Biochemist: The target is a YKOF-related family protein from Chloroflexota: MLEGIVLTALEAQAIKEKIEAIKRSCEIQEEPHVIIEGLNELLPLLTGEDLIEKRFITAQFSLYPLRQSSLSQTINLALDALEDFNLKTQPGSMSTVISGTQRAVWGGLQGAFSNAASQAEVVMVVTISNAC

The starting design is a nanobody: QVQLQESGGGLVQAGGSLRLSCAASGRTFSLKVMGWFRQAPGKEREFVAAVNWRSGNTYYADSVKGRFTISRDNAKNTVFLQMNSLKPEDTAVYYCAGSESYIGPFRPENYDYWGKGTQVTVSS

Predicted structure:
Amino acid sequence: MLEGIVLTALEAQAIKEKIEAIKRSCEIQEEPHVIIEGLNELLPLLTGEDLIEKRFITAQFSLYPLRQSSLSQTINLALDALEDFNLKTQPGSMSTVISGTQRAVWGGLQGAFSNAASQAEVVMVVTISNAC
Amino acid sequence: QVQLQESGGGLVQAGGSLRLSCAASGRTFSLKVMGWFRQAPGKEREFVAAVNWRSGNTYYADSVKGRFTISRDNAKNTVFLQMNSLKPEDTAVYYCAGSESYIGPFRPENYDYWGKGTQVTVSS
């Protein structure tokens, strides 16, 4: 689960500060529920869920494969890539709307572009919003 | 862990047909893409075909489009490669491959599981 996590300096500092607070709570023998609450706050930092703002963002993207005889295969590749990410996906006739955490949305867009670009020259147009 | 086993290879005359099968066993629920690659002597392993296990979307190398068909049987965790109008250039060891990602289905390095391969030889 934790293998392969790469931390920024800010993420590492946040984790360190939380560990030190839990250690101090143990040293002063606080009630078990306080220590458990501290541990529950630390766990998302180790998985990365709380190090990035948890608010969902929304992106709308359109994909324009260039010089292609079959557009559906390239579009299907892009849509397939989104399935690797925890996203709510709403495909439309002219664009696809995706929602999720910032990490999931950017990762999905990168994956979708990478898959599509492996088969064609493409243009991807993206509008991103944090307004829900 | 997933194990893949190919079958159906052999010798066939040019213009003929052959059907390869690949059975998946083990933790097959983790598979997202299954595909076929081939390798002729002295050449690099090249993509042939792939299928998205959930959607059924299929993808083919240009050299086999219109001649080869990949299909699946979800009930048996099996993928097939129907090879029609075979040419001597199709002679190779054919490998079944499985991936836990939908990204990069054309590159062999993005596949997590590989079968042992089955020889296909097309004579003129």
């Amino acid at each position: 689960m934790l293998e392969g996590i790469v931390l920024t300096a800010l993420e590492a500092q946040a984790i360190k500060e939380k560990i030190e607070a839990i250690k101090r709570s143990c040293e002063i023998q606080e009630e078990p529920h306080v220590i458990i609450e501290g541990l529950n706050e630390l766990l998302p930092l180790l998985t990365g869920e709380d190090l990035i703002e948890k608010r969902f963002i929304t992106a709308q993207f359109s994909l324009y494969p260039l010089r292609q005889s079959s557009l559906s295969q390239t579009i299907n590749l892009a849509l397939d890539a989104l399935e690797d990410f925890n996203l709510k996906t709403q495909p439309g006739s002219m664009s696809t709307v995706i929602s999720g955490t910032q990490r999931a949305v950017w990762g999905g867009l990168q994956g979708a572009f990478s898959n599509a670009a492996s088969q064609a020259e493409v243009v991807m147009v993206v509008t991103i919003s944090n307004a829900c | 862990q997933v194990q893949l086993q190919e079958s159906g290879g052999g010798l066939v005359q040019a213009g003929g047909s052959l059907r390869l099968s690949c059975a998946a066993s083990g933790r097959t629920f983790s598979l997202k893409v299954m595909g076929w690659f081939r390798q002729a002597p002295g050449k690099e392993r090249e993509f042939v075909a792939a299928v998205n296990w959930r959607s059924g979307n299929t993808y083919y190398a240009d050299s086999v489009k219109g001649r080869f068909t990949i299909s699946r049987d979800n009930a048996k965790n099996t993928v097939f490669l129907q090879m029609n109008s075979l040419k001597p250039e199709d002679t190779a060891v054919y490998y079944c491959a499985g991936s836990e990602s939908y990204i990069g289905p054309f590159r062999p390095e993005n596949y997590d599981y590989w079968g042992k391969g089955t020889q296909v030889t097309v004579s003129s």

How does it sit on the target?

Structural biologist: CDR2 and CDR3 lie against a helical surface. The target's acidic Asp80, Glu83 and Asp84 meet polar binder side chains, while the binder's Ile103 rests against target Ala81, Phe85 and Gly111. Numbering is sequential along each chain, not by an antibody scheme. Every structure and outcome here is computed, not measured.

Biochemist: What happens with glycine in place of Asn52 and valine in place of Tyr59, in CDR2?

Structural biologist: Predicted affinity is far lower. Both original residues hydrogen-bond to target Asp80, and the tyrosine also covers target Gln73 and Leu77. Neither new side chain can make those bonds, and no reliable pose emerges.

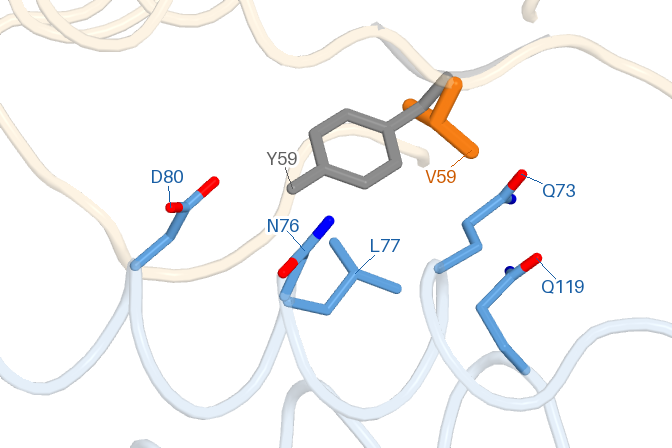
Valine in place of Tyr59, overlaid on the earlier pose near target Leu77 and Asp80, with the old side chain gray, the new orange and the target blue. These views use one predicted model apiece and draw its polar contacts as dashes; the discussion ignores those that don't recur across predictions.

Biochemist: And isoleucine in place of Ser30 in CDR1, with arginine in place of Tyr102 in CDR3?

Structural biologist: This variant ranks higher and becomes the current lead. Arginine keeps the backbone hydrogen bonds to target Asp84 and Asn115 and adds salt bridges to Glu83 and Asp84, although binder Lys32 loses its bridge to Asp84. Position 30 makes no lasting contact, so charge pairing is the likelier cause.

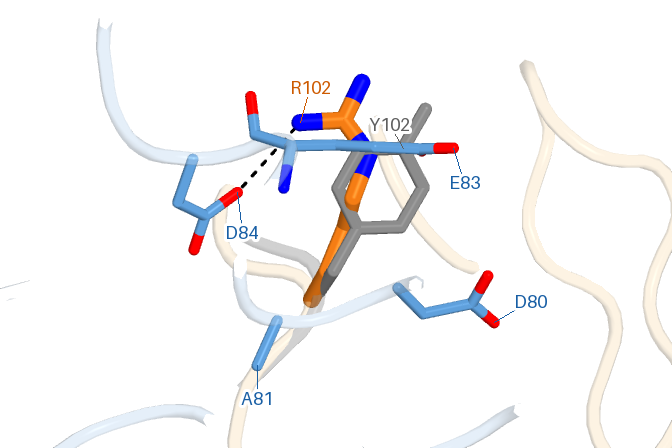
Arginine in place of Tyr102, beside target Glu83 and Asp84.

Biochemist: What about aspartate in place of Ser101 and leucine in place of Ile103, in CDR3?

Structural biologist: They are predicted to be severely damaging, leaving the pose uncertain. Ser101 hydrogen-bonds to target Asp84, which would probably repel an aspartate. Leucine's different branching may also contribute.

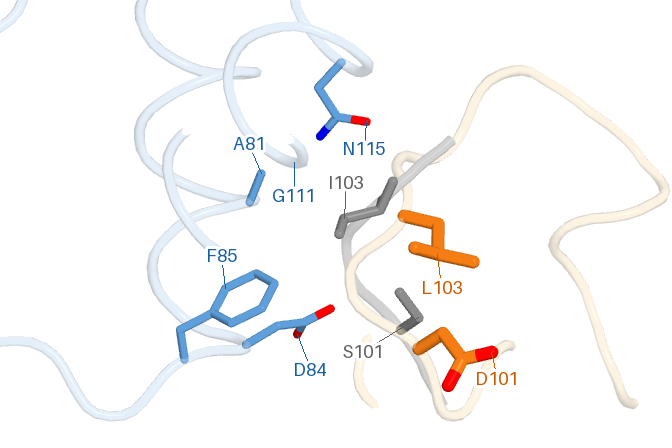
Binder Asp101 and Leu103 overlaid on the earlier pose, near target Asp84 and Phe85.

Biochemist: Tyrosine in place of Arg102, with valine in place of Ile103?

Structural biologist: That ranks far lower. Arginine's salt bridges disappear, and the shorter valine no longer reaches target Phe85. Binder Lys32 regains its bridge to Asp84, apparently without compensating.

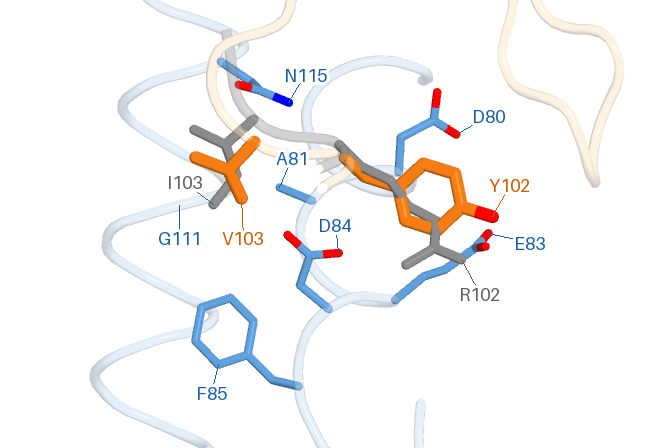
Binder substitutions Tyr102 and Val103, with target Glu83, Asp84 and Phe85.

Biochemist: How about serine in place of Phe29 in CDR1 and asparagine in place of Arg54 in CDR2?

Structural biologist: The pair is predicted to strengthen binding, and both join the current lead. Arg54 only grazes target Glu83 by this stage, whereas asparagine nestles against it and forms a hydrogen bond. Fit may matter more than charge here, though position 29, off the interface, could contribute.

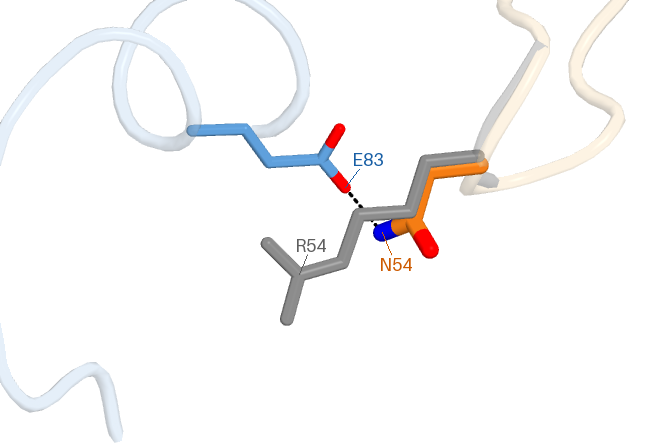
Asparagine in place of Arg54, beside target Glu83.

Biochemist: Lysine in place of Asn57 in CDR2, and glutamine in place of Arg102?

Structural biologist: Predicted affinity is much lower, with no dependable pose. Asn57 lies against target Asn76 and hydrogen-bonds to Asp80, where lysine may be too long. Neutral glutamine cannot replace arginine's salt bridges.

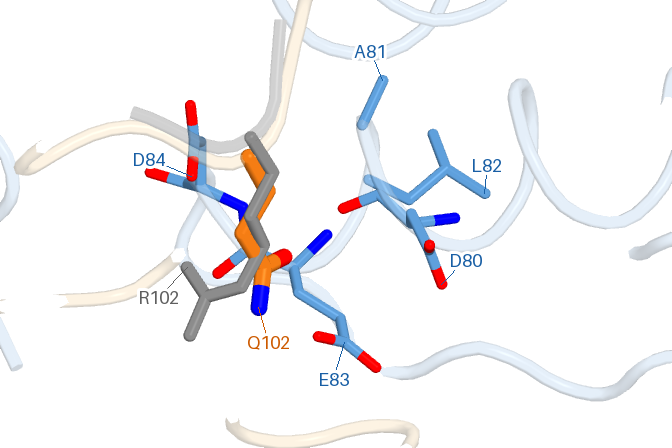
Glutamine in place of Arg102, overlaid on the earlier pose near target Glu83 and Asp84.

Biochemist: What of arginine in place of Ser55 in CDR2 and isoleucine in place of Phe106 in CDR3?

Structural biologist: They are predicted to weaken binding. Arginine trades serine's hydrogen bond to target Asp80 for salt bridges to Asp80 and Glu83. Isoleucine, however, loses the ring's contact with target Leu77 and only brushes Gln119, which may outweigh that gain.

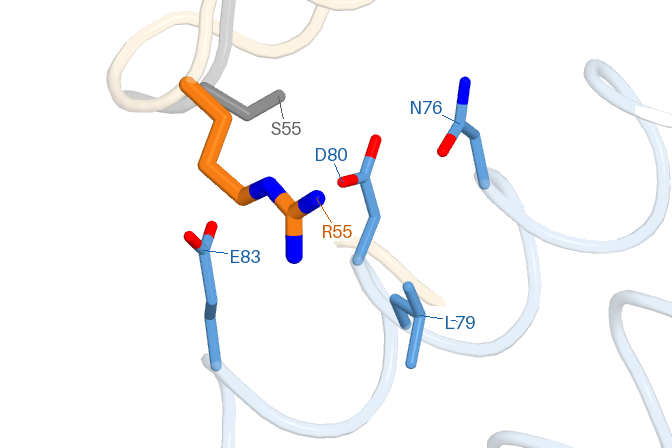
Arginine in place of Ser55, near target Asp80 and Glu83.

Biochemist: Glycine in place of Ser55, with glutamine in place of Asn57?

Structural biologist: This variant ranks much lower. Both positions lose their hydrogen bonds to target Asp80, although glutamine still touches Asn76. That suggests the carboxylate needs donors at just the right distance.

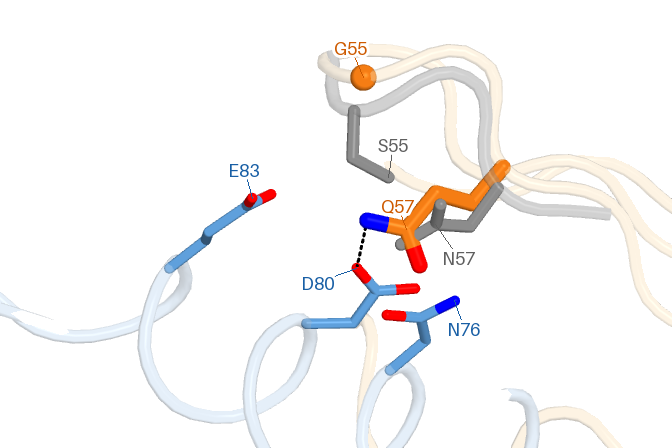
Binder substitutions Gly55 and Gln57, with target Asn76 and Asp80.

Biochemist: And serine in place of Tyr59, with histidine in place of Arg102?

Structural biologist: These are predicted to be strongly deleterious, and the pose is unresolved. Serine is probably too short to reach target Asp80 as tyrosine does, and mostly neutral histidine is a poor partner for Glu83 and Asp84.

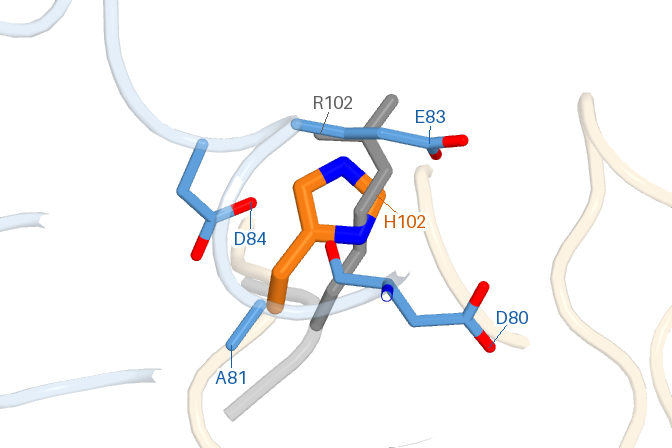
Histidine in place of Arg102, overlaid on the earlier pose near target Glu83 and Asp84.

Biochemist: Methionine in place of Asn52 and valine in place of Thr58, in CDR2?

Structural biologist: Predicted affinity is higher, so the current lead takes both. Methionine stays against target Asp80 but gives up asparagine's hydrogen bonds to Asp80 and Glu83, while position 58 has no stable contact either way. The contacts don't explain this gain.

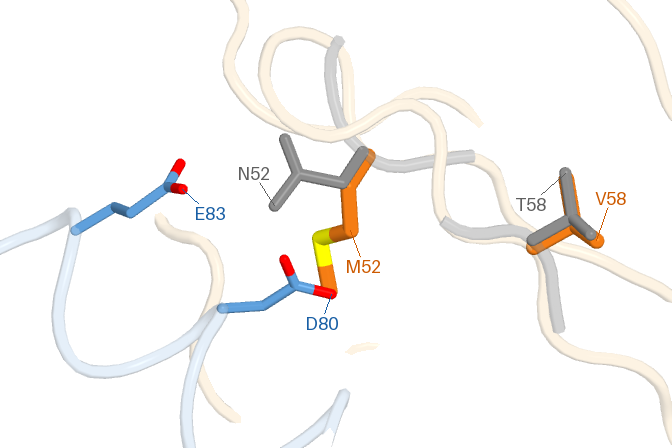
Binder substitutions Met52 and Val58, with target Asp80 and Glu83.

Biochemist: What about leucine in place of Asn57, with tyrosine in place of Asp112 in CDR3?

Structural biologist: The variant ranks far lower and cannot be placed reliably. Leucine cannot supply asparagine's hydrogen bond to target Asp80. That seems the likelier problem, since binder Asp112 makes no consistent contact.

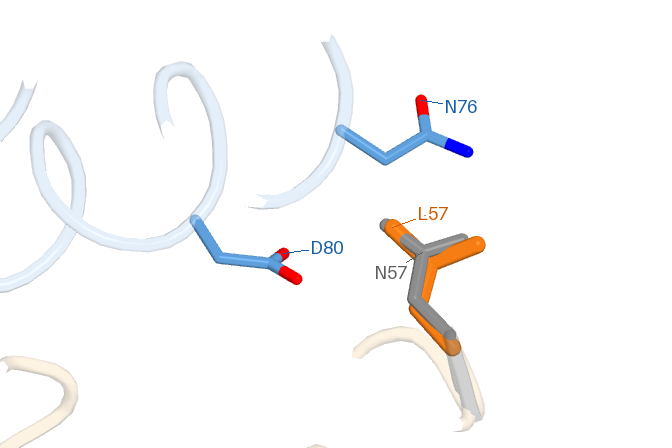
Leucine in place of Asn57, overlaid on the earlier pose near target Asn76 and Asp80.

Biochemist: Histidine in place of Ile103 and leucine in place of Asn110, in CDR3?

Structural biologist: They are predicted to weaken binding greatly. Histidine still touches target Ala81, Phe85 and Gly111, and position 110 stays off the interface, so the contacts give no explanation. Perhaps a polar ring suits that nonpolar patch poorly.

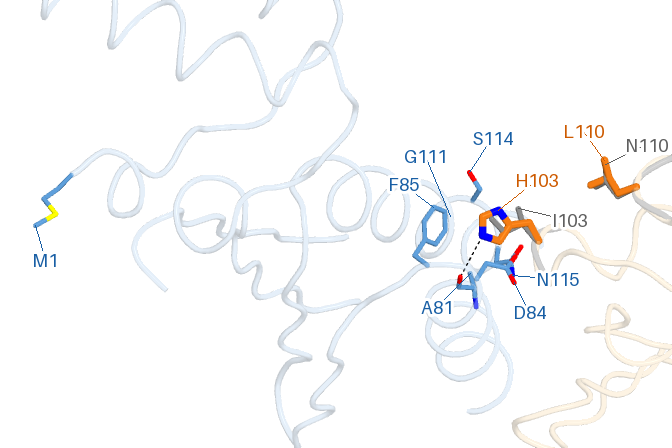
Binder substitutions His103 and Leu110, with target Ala81, Phe85 and Gly111.

Biochemist: Tyrosine in place of Arg102, with leucine in place of Ile103?

Structural biologist: Predicted affinity is far lower. Leucine keeps isoleucine's partners, but the salt bridges to target Glu83 and Asp84 vanish and the binder shifts. Either substitution could be responsible.

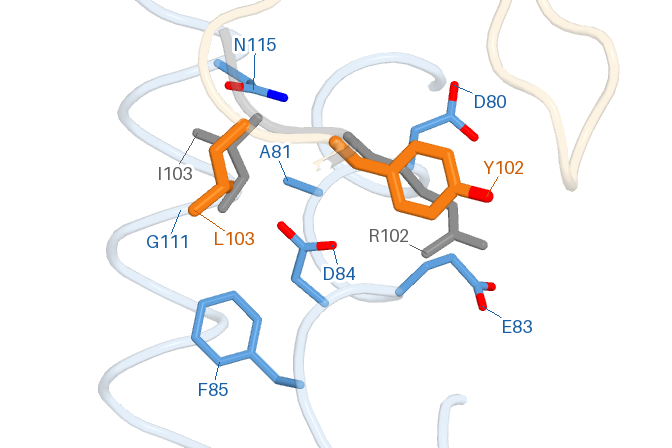
Binder substitutions Tyr102 and Leu103, with target Glu83, Asp84 and Phe85.

Biochemist: How do glutamate in place of Tyr59 and aspartate in place of Asn110 fare?

Structural biologist: They are predicted to be very damaging, with no convincing pose. Tyr59 hydrogen-bonds to target Asp80 and the backbone of Asn76 and Leu77. Glutamate removes its ring and would bring negative charge near Asp80, probably causing repulsion.

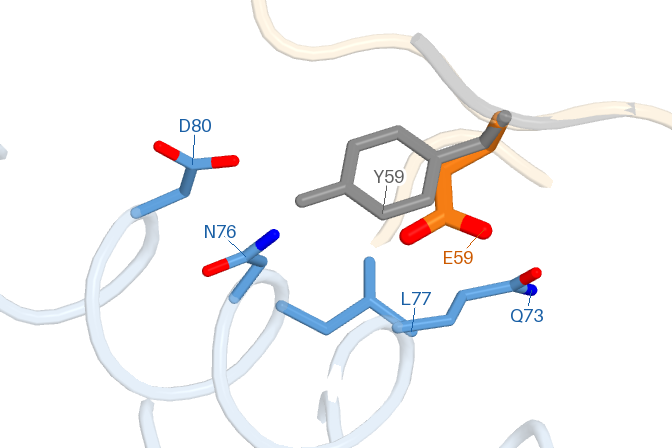
Glutamate in place of Tyr59, overlaid on the earlier pose near target Leu77 and Asp80.

Biochemist: Asparagine in place of Met52, and tyrosine in place of Arg102?

Structural biologist: Restoring these starting residues ranks far lower. Asparagine recovers a hydrogen bond to target Asp80, and binder Lys32 again pairs with Asp84, but arginine's bridges are lost. With Ile103 intact, this strengthens the case for Arg102 without isolating it.

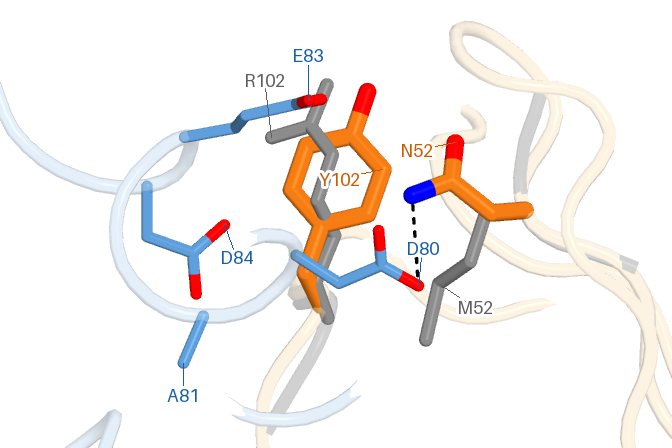
Binder substitutions Asn52 and Tyr102, with target Asp80, Glu83 and Asp84.

Biochemist: Leucine in place of Tyr59, with serine in place of Arg102?

Structural biologist: Predicted affinity is lower. Leucine retains contact with target Leu77 but none of tyrosine's hydrogen bonds, and serine keeps the backbone bonds without the salt bridges. Leucine's nonpolar contact may help limit the loss.

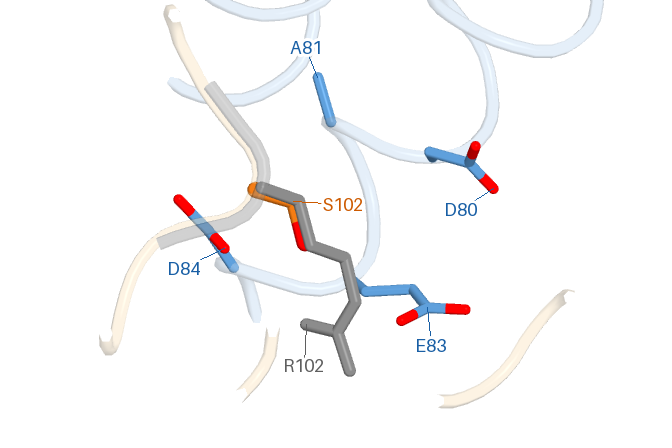
Serine in place of Arg102, near target Asp80 and Asp84.

Biochemist: What about aspartate in place of Arg102 and tryptophan in place of Asn110?

Structural biologist: That is predicted to be highly deleterious, and no trustworthy pose results. Aspartate would face target Glu83 and Asp84, presumably turning attraction into repulsion. Tryptophan's share is unclear.

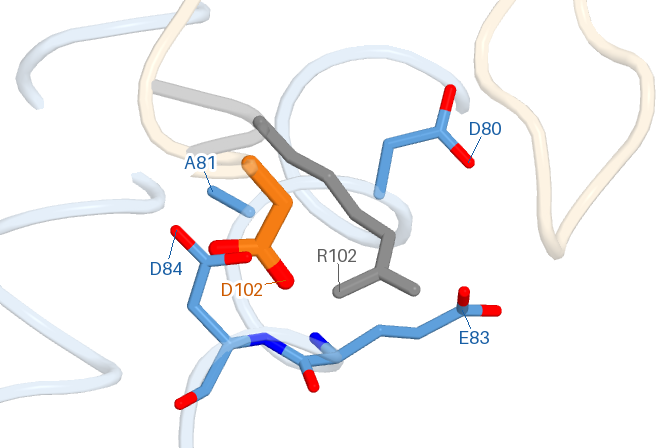
Aspartate in place of Arg102, overlaid on the earlier pose near target Glu83 and Asp84.

Biochemist: And alanine in place of Ser55, with lysine in place of Arg102?

Structural biologist: It ranks lower. Alanine drops the hydrogen bond to target Asp80, lysine bridges to Glu83 but not Asp84, and binder Asn54 loses its bond to Glu83. Arginine's broader charged group may span the two acids better.

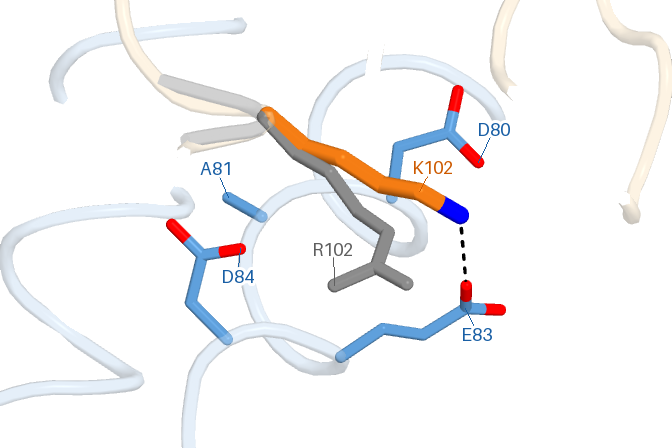
Lysine in place of Arg102, near target Glu83 and Asp84.

Biochemist: Which design ranks highest overall?

Structural biologist: The one carrying Ser29, Ile30, Met52, Asn54, Val58 and Arg102: QVQLQESGGGLVQAGGSLRLSCAASGRTSILKVMGWFRQAPGKEREFVAAVMWNSGNVYYADSVKGRFTISRDNAKNTVFLQMNSLKPEDTAVYYCAGSESRIGPFRPENYDYWGKGTQVTVSS

Its predicted affinity is far higher than the starting design's, and its interface is modelled with moderate confidence.

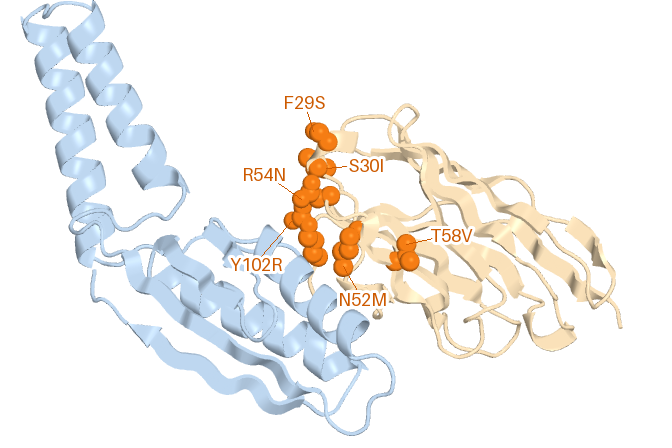
The final complex, target pale blue and binder pale orange, with side chains that differ from the start as orange spheres.

Biochemist: So what does this target want from a binder?

Structural biologist: The substitutions come in pairs, so individual roles are inferred. The predictions favor hydrogen-bond donors around target Asp80, supplied by binder Ser55, Asn57 and Tyr59, with Met52 alongside. They favor arginine at 102 spanning target Glu83 and Asp84, supported by binder Asn54 and Ser101, and CDR3 backbone bonds to target Asn115. For nonpolar contact, they favor Ile103 against target Ala81, Phe85 and Gly111, and aromatic rings at 59 and 106 against target Leu77. They disfavor acidic residues at binder positions 59, 101 and 102, removing the donors at 55, 57 and 59, and reshaping Ile103, even conservatively.